Researcher: A binder for this site has to cover a largely helical surface where aromatic and aliphatic side chains mix with charged and polar ones, which are costly to strip of water. The target is a site-specific integrase from Bacillaceae, and the starting design is an 82-residue minibinder.

Target: MNKEKLEKIKLYIQNSKSMNTQRSYASDWRHFTEWCKLNGQDPLPASASTICLYLSELATTHKYSTIKRRVSSINIAHKFKHHLPPSKEVEVQALLEGIKREIGIRQEPKKALLLQVLPA

Starting binder: NNAINALVSAQELFEYFMIISNAARKFAGKDREKAEKALELLRFLYDVVEDYDPKTPEDREMIEKILKKLKKLIEYMERVLG

Backbone model:
Amino acid sequence: MNKEKLEKIKLYIQNSKSMNTQRSYASDWRHFTEWCKLNGQDPLPASASTICLYLSELATTHKYSTIKRRVSSINIAHKFKHHLPPSKEVEVQALLEGIKREIGIRQEPKKALLLQVLPA
Amino acid sequence: NNAINALVSAQELFEYFMIISNAARKFAGKDREKAEKALELLRFLYDVVEDYDPKTPEDREMIEKILKKLKKLIEYMERVLG
Repeated sequence: MNKEKLEKIKLYIQNSKSMNTQRSYASDWRHFTEWCKLNGQDPLPASASTICLYLSELATTHKYSTIKRRVSSINIAHKFKHHLPPSKEVEVQALLEGIKREIGIRQEPKKALLLQVLPA
Repeated sequence: NNAINALVSAQELFEYFMIISNAARKFAGKDREKAEKALELLRFLYDVVEDYDPKTPEDREMIEKILKKLKKLIEYMERVLG
């Protein structure tokens, strides 16, 4: 009976991912918890230093929108356990702003080049 | 009991909670048919999570929180859809 309920849940989740990104909050959360396990870190509650280490690593290979989505999944888990969401930590906020600027520069090289050749 | 623990982990149950609760909130007040489906799945998830036997204190705390949040969200959805 509850096995059948579980199978219906799994089918719904599978069908939800079939036409859209497989990068749901759950998938993002799993990535973070697996990373924490490999790096000897506690995922919940995650310290500000743990979050900053994780996000700095992602920033080398991921879009800012992906990083924001991953922060959102971590925030949801922390709110669920009545912990302060990591995005409220000053250190995390400062890092996210720095990542946003760095990735913005990296993702728009043609825009930066255009500004070089077009004087004010 | 044991059958559920063989088929799903506490981590997976938390992931299902996140996916289904997001769908429920997204469709509440916007798409009655999809909201009703999400509510059905929230109820199924509640029953499944209630049968799960957590193996660690950390998993027990997570499971207890999932049940509490599910009950609250189910009540909300019933009011919106009632």

How are the variants compared?

Modeller: Each round makes one substitution in the running best, and only an improvement is carried forward. All structures and binding effects here are computed, and it would take experiments to confirm them.

Researcher: What does L7D do in the binder's first helix?

Modeller: It ranks about level with the start and is not kept. The starting design has no reliable bound model, so the leucine's contacts are unknown. D7 forms a salt bridge with target K3 and a backbone hydrogen bond to K10, with no predicted benefit.

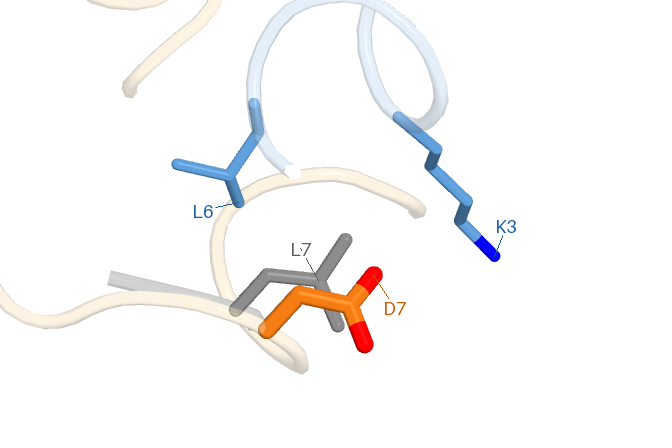
Binder L7D near target K3 and L6, with the old side chain gray, the new one orange and target residues blue. The close-ups each come from a single predicted structure, whose polar contacts are dashed; the discussion ignores those that don't recur across predictions.

Researcher: And F17Y, in the second helix?

Modeller: It scores above the start and becomes the running best. Y17 rests against target F80. Tyrosine keeps the aromatic ring and adds a hydroxyl, but without a dependable placement for F17, the source of the gain is unclear.

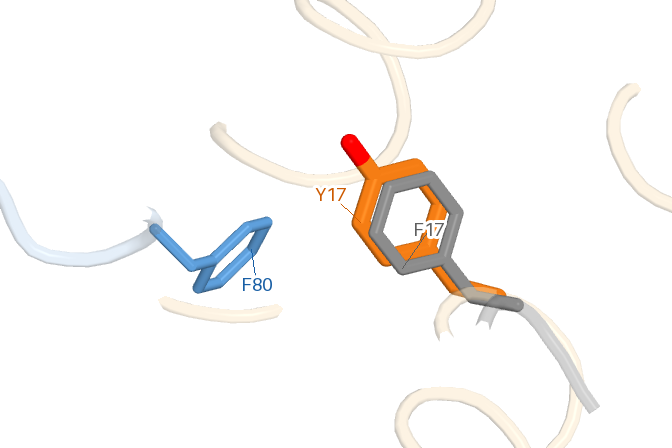
Binder F17Y beside target F80.

Researcher: How does I66M fare in the fourth helix?

Modeller: Predicted affinity rises, and M66 is carried forward. Both side chains touch target F80, but binder M62 now joins them there, and binder M18 reaches target Y25. The flexible, unbranched methionine may let the helices settle more closely.

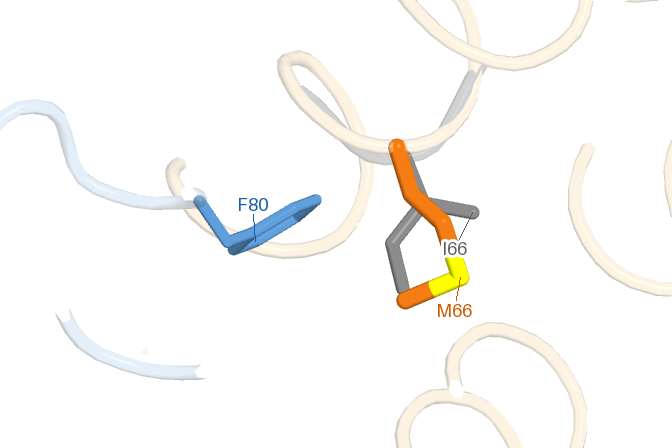
Binder I66M with target F80.

Researcher: What about M18V in the second helix?

Modeller: It ranks far worse than the running best. M18 lies against target Y25, W29, S73 and I76, whereas the valine variant cannot be placed with confidence. A short, branched side chain probably cannot span that patch, and valine also suits helices less well.

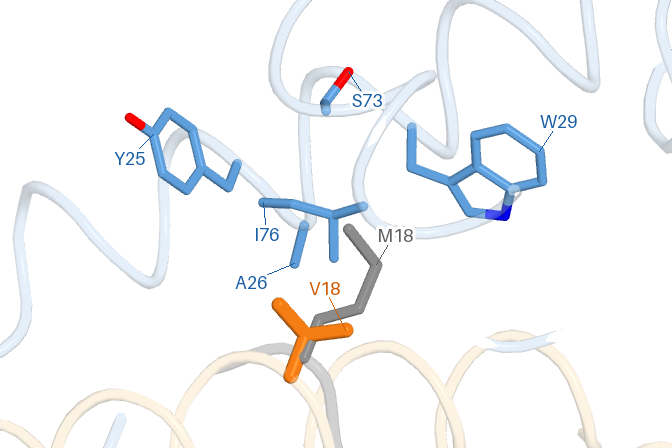
Binder M18V among target Y25, A26, W29, S73 and I76.

Researcher: What happens with E58I in the fourth helix?

Modeller: The ranking is essentially unchanged, so E58 stays. The glutamate only grazes target K81, and isoleucine finds no lasting partner. Contacts from binder M18 to target Y25 and binder M62 to target F80 disappear at no evident cost, so they may not explain the gain from I66M.

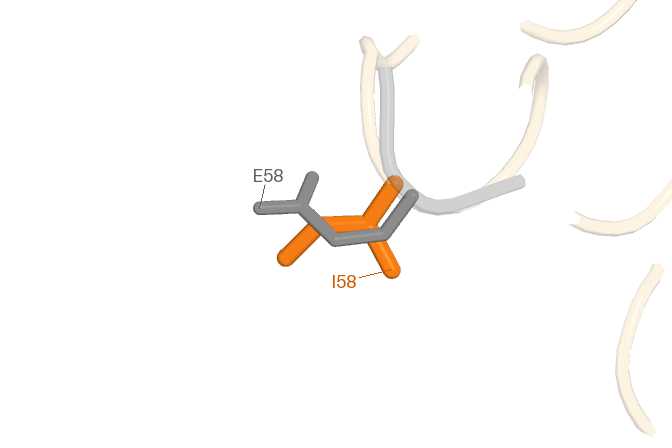
Binder E58I, with no target residue near enough to draw.

Researcher: And L45S in the third helix?

Modeller: Predicted affinity falls steeply. L45 contacts target I9, and with serine no trustworthy binding arrangement remains. A small polar group likely gives up that hydrophobic contact and may also loosen the binder's own packing.

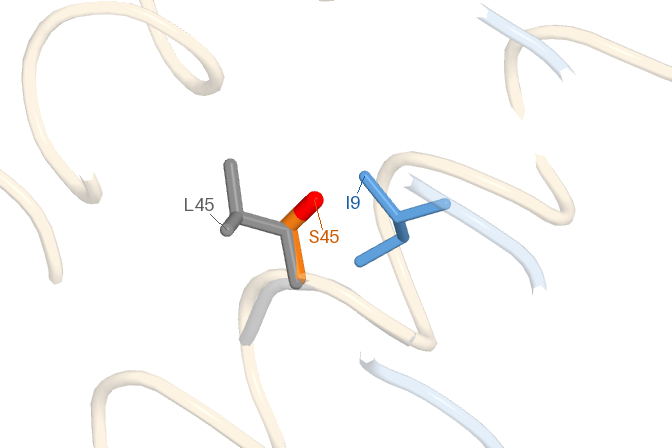
Binder L45S near target I9, with the variant laid onto the earlier design's pose.

Researcher: How does V8K compare, in the loop after the first helix?

Modeller: It scores on a par with the running best and is set aside. V8 touches target L6, while lysine holds no consistent contact. Binder L7 loses target K3 and binder E61 gains a salt bridge to target K81, changes that may offset each other.

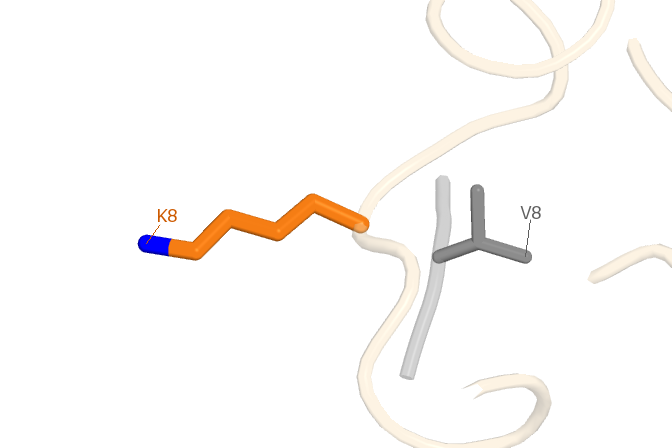
Binder V8K, with the old binder laid onto the new pose and no target residue close enough to draw.

Researcher: What does A23S do in the second helix?

Modeller: Predicted affinity holds steady, and alanine stays. A23 meets target M19 and Q22, serine keeps only M19, and binder M18 loses target Y25. The position appears to tolerate a small polar group.

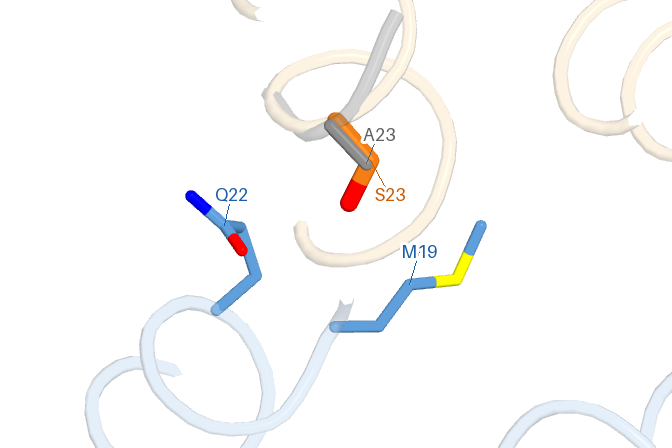
Binder A23S beside target M19 and Q22.

Researcher: And K65I in the fourth helix?

Modeller: It outperforms the running best in silico by a wide margin and takes its place. Both residues lie against target F80 and K81, and binder E61 gains a salt bridge to that lysine. Isoleucine plausibly offers a better nonpolar surface while removing repulsion between two positive charges. The same bridge appears with V8K without a gain, so it is unlikely to be the whole explanation.

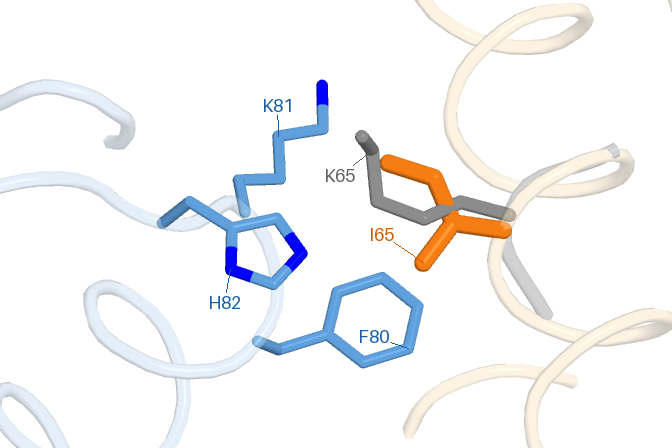
Binder K65I with target F80, K81 and H82.

Researcher: What comes of N22L in the second helix?

Modeller: It ranks better and is carried forward. The asparagine only brushes target Q22 and I76, whereas leucine settles against Q22 and Y25. Its nonpolar branches probably suit the tyrosine ring and the carbon stem of the glutamine.

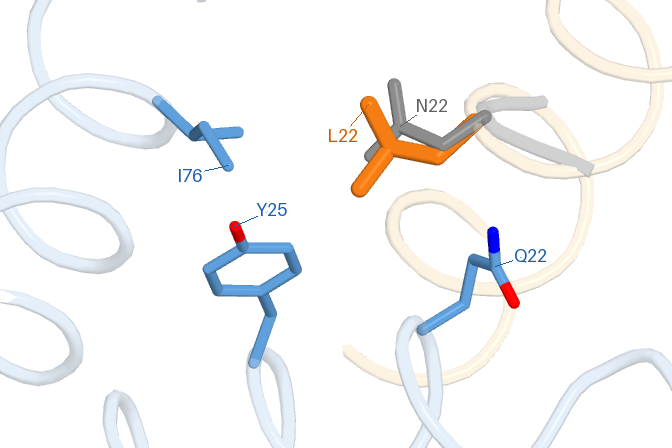
Binder N22L near target Q22, Y25 and I76.

Researcher: And L22Q at that same position?

Modeller: That scores below the running best, so leucine remains. Glutamine touches target I76 in place of target Q22 and Y25. With both amides trailing leucine, nonpolar character seems to matter more here than length.

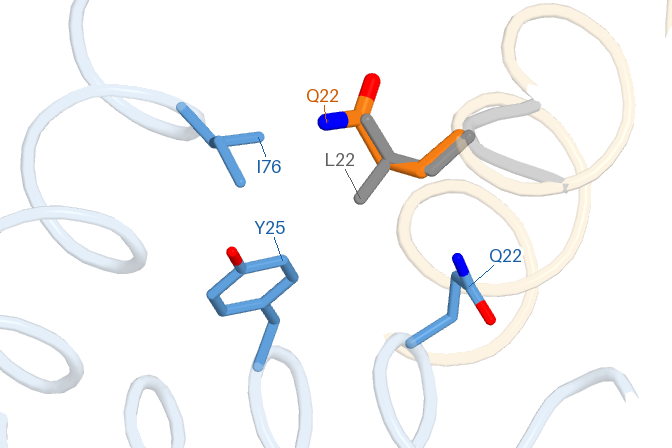
Binder L22Q near target Q22, Y25 and I76.

Researcher: Back in the first helix, what does L7F do?

Modeller: It ranks about the same and is not adopted. Phenylalanine keeps leucine's contact with target K3 and adds a backbone hydrogen bond to K10, while binder I4 picks up target L6. These additions bring no computed advantage.

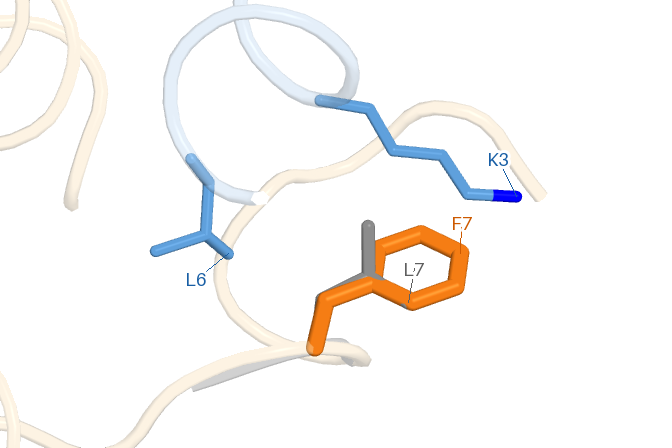
Binder L7F beside target K3 and L6.

Researcher: What about L7M?

Modeller: Predicted affinity hardly moves, and L7 stays. Methionine extends the contact from target K3 to L6 and E7 as well. Since acidic, aromatic and flexible replacements all make little difference, this position probably contributes little.

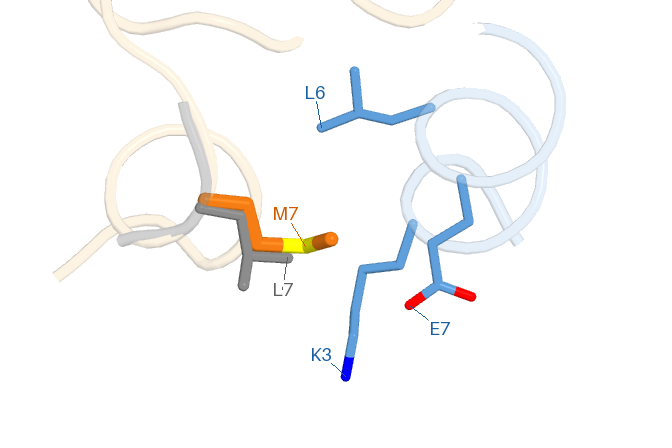
Binder L7M with target K3, L6 and E7.

Researcher: How does M18W fare in the second helix?

Modeller: It underperforms heavily in silico. In the running best, M18 contacts target Y25, A26, W29 and I76. Tryptophan loses A26 and adds S73 and A77, so the contacts alone do not explain the drop. Taken with valine, it suggests a patch that fits methionine's slender, adaptable shape.

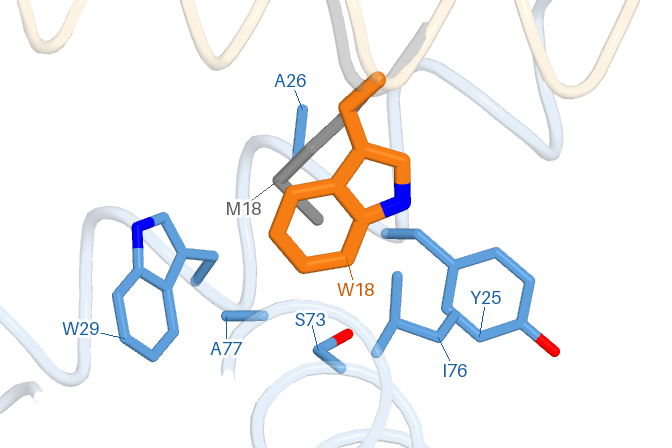
Binder M18W among target Y25, A26, W29, S73, I76 and A77.

Researcher: And F44M in the third helix?

Modeller: It scores level with the running best, which keeps F44. Both side chains cover target K5, K8 and I9, so an aromatic ring seems unnecessary there.

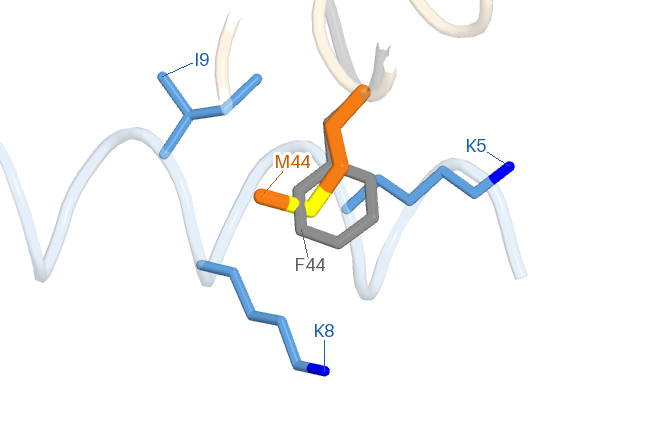
Binder F44M beside target K5, K8 and I9.

Researcher: What is the effect of F14S in the second helix?

Modeller: It scores far below the running best. F14 nestles against target W29, A77 and F80, while serine makes no persistent contact, and binder Q11 loses its hydrogen bond to target T33. Removing the ring likely leaves this hydrophobic patch poorly covered.

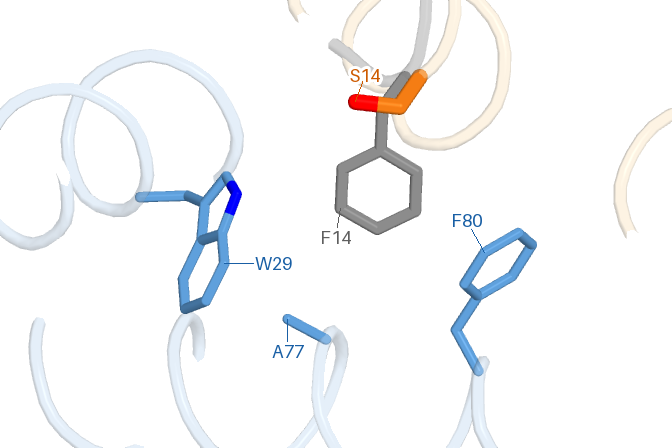
Binder F14S with target W29, A77 and F80.

Researcher: What does F44W do in the third helix?

Modeller: The ranking stays about where it is, and phenylalanine is retained. Tryptophan touches the same target K5, K8 and I9, and binder L41 gains a contact with target M19. The flexible lysines may adjust to side chains of different shapes.

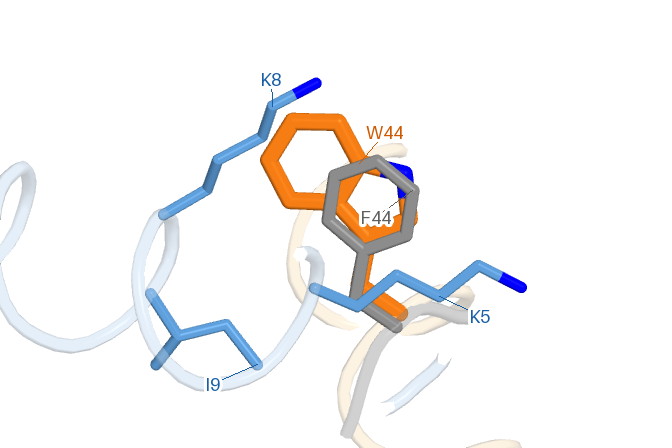
Binder F44W beside target K5, K8 and I9.

Researcher: Which design ranks best overall?

Modeller: The one combining F17Y, I66M, K65I and N22L. It ranks far better than the start, and its interface is predicted with confidence.

Final binder: NNAINALVSAQELFEYYMIISLAARKFAGKDREKAEKALELLRFLYDVVEDYDPKTPEDREMIEIMLKKLKKLIEYMERVLG

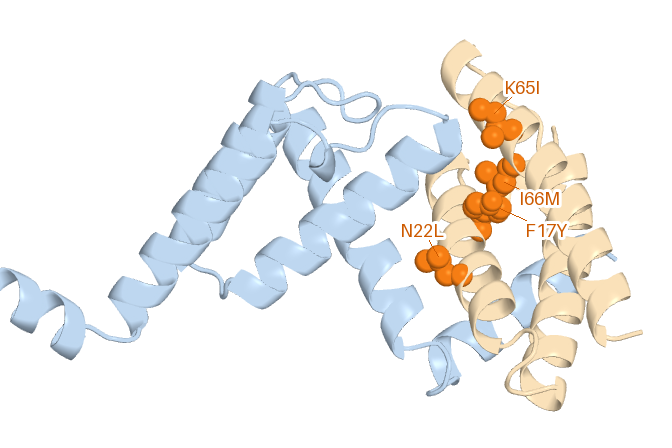
The whole final complex, with the target pale blue, the binder pale orange and side chains that differ from the start as orange spheres.

Researcher: So what does this target want from a binder?

Modeller: The predictions favor well-fitted hydrophobic side chains along the binder's second helix: an aromatic F14 against target W29, A77 and F80, a flexible M18 against Y25, W29 and I76, and a nonpolar L22 against Q22 and Y25. They also favor binder Y17, I65 and M66 around target F80, and binder L45 on target I9. Modelled salt bridges join binder E15, D47 and E61 to target R30, K5 and K81 respectively, though no round tests them directly.

Binder positions 7, 8, 23 and 58 tolerate the substitutions tried, and position 44 accepts phenylalanine, methionine or tryptophan. For predicted affinity, the things to avoid are serine at 14 or 45, a short branched or bulky residue at 18, an amide at 22, and a lysine at 65 beside target K81.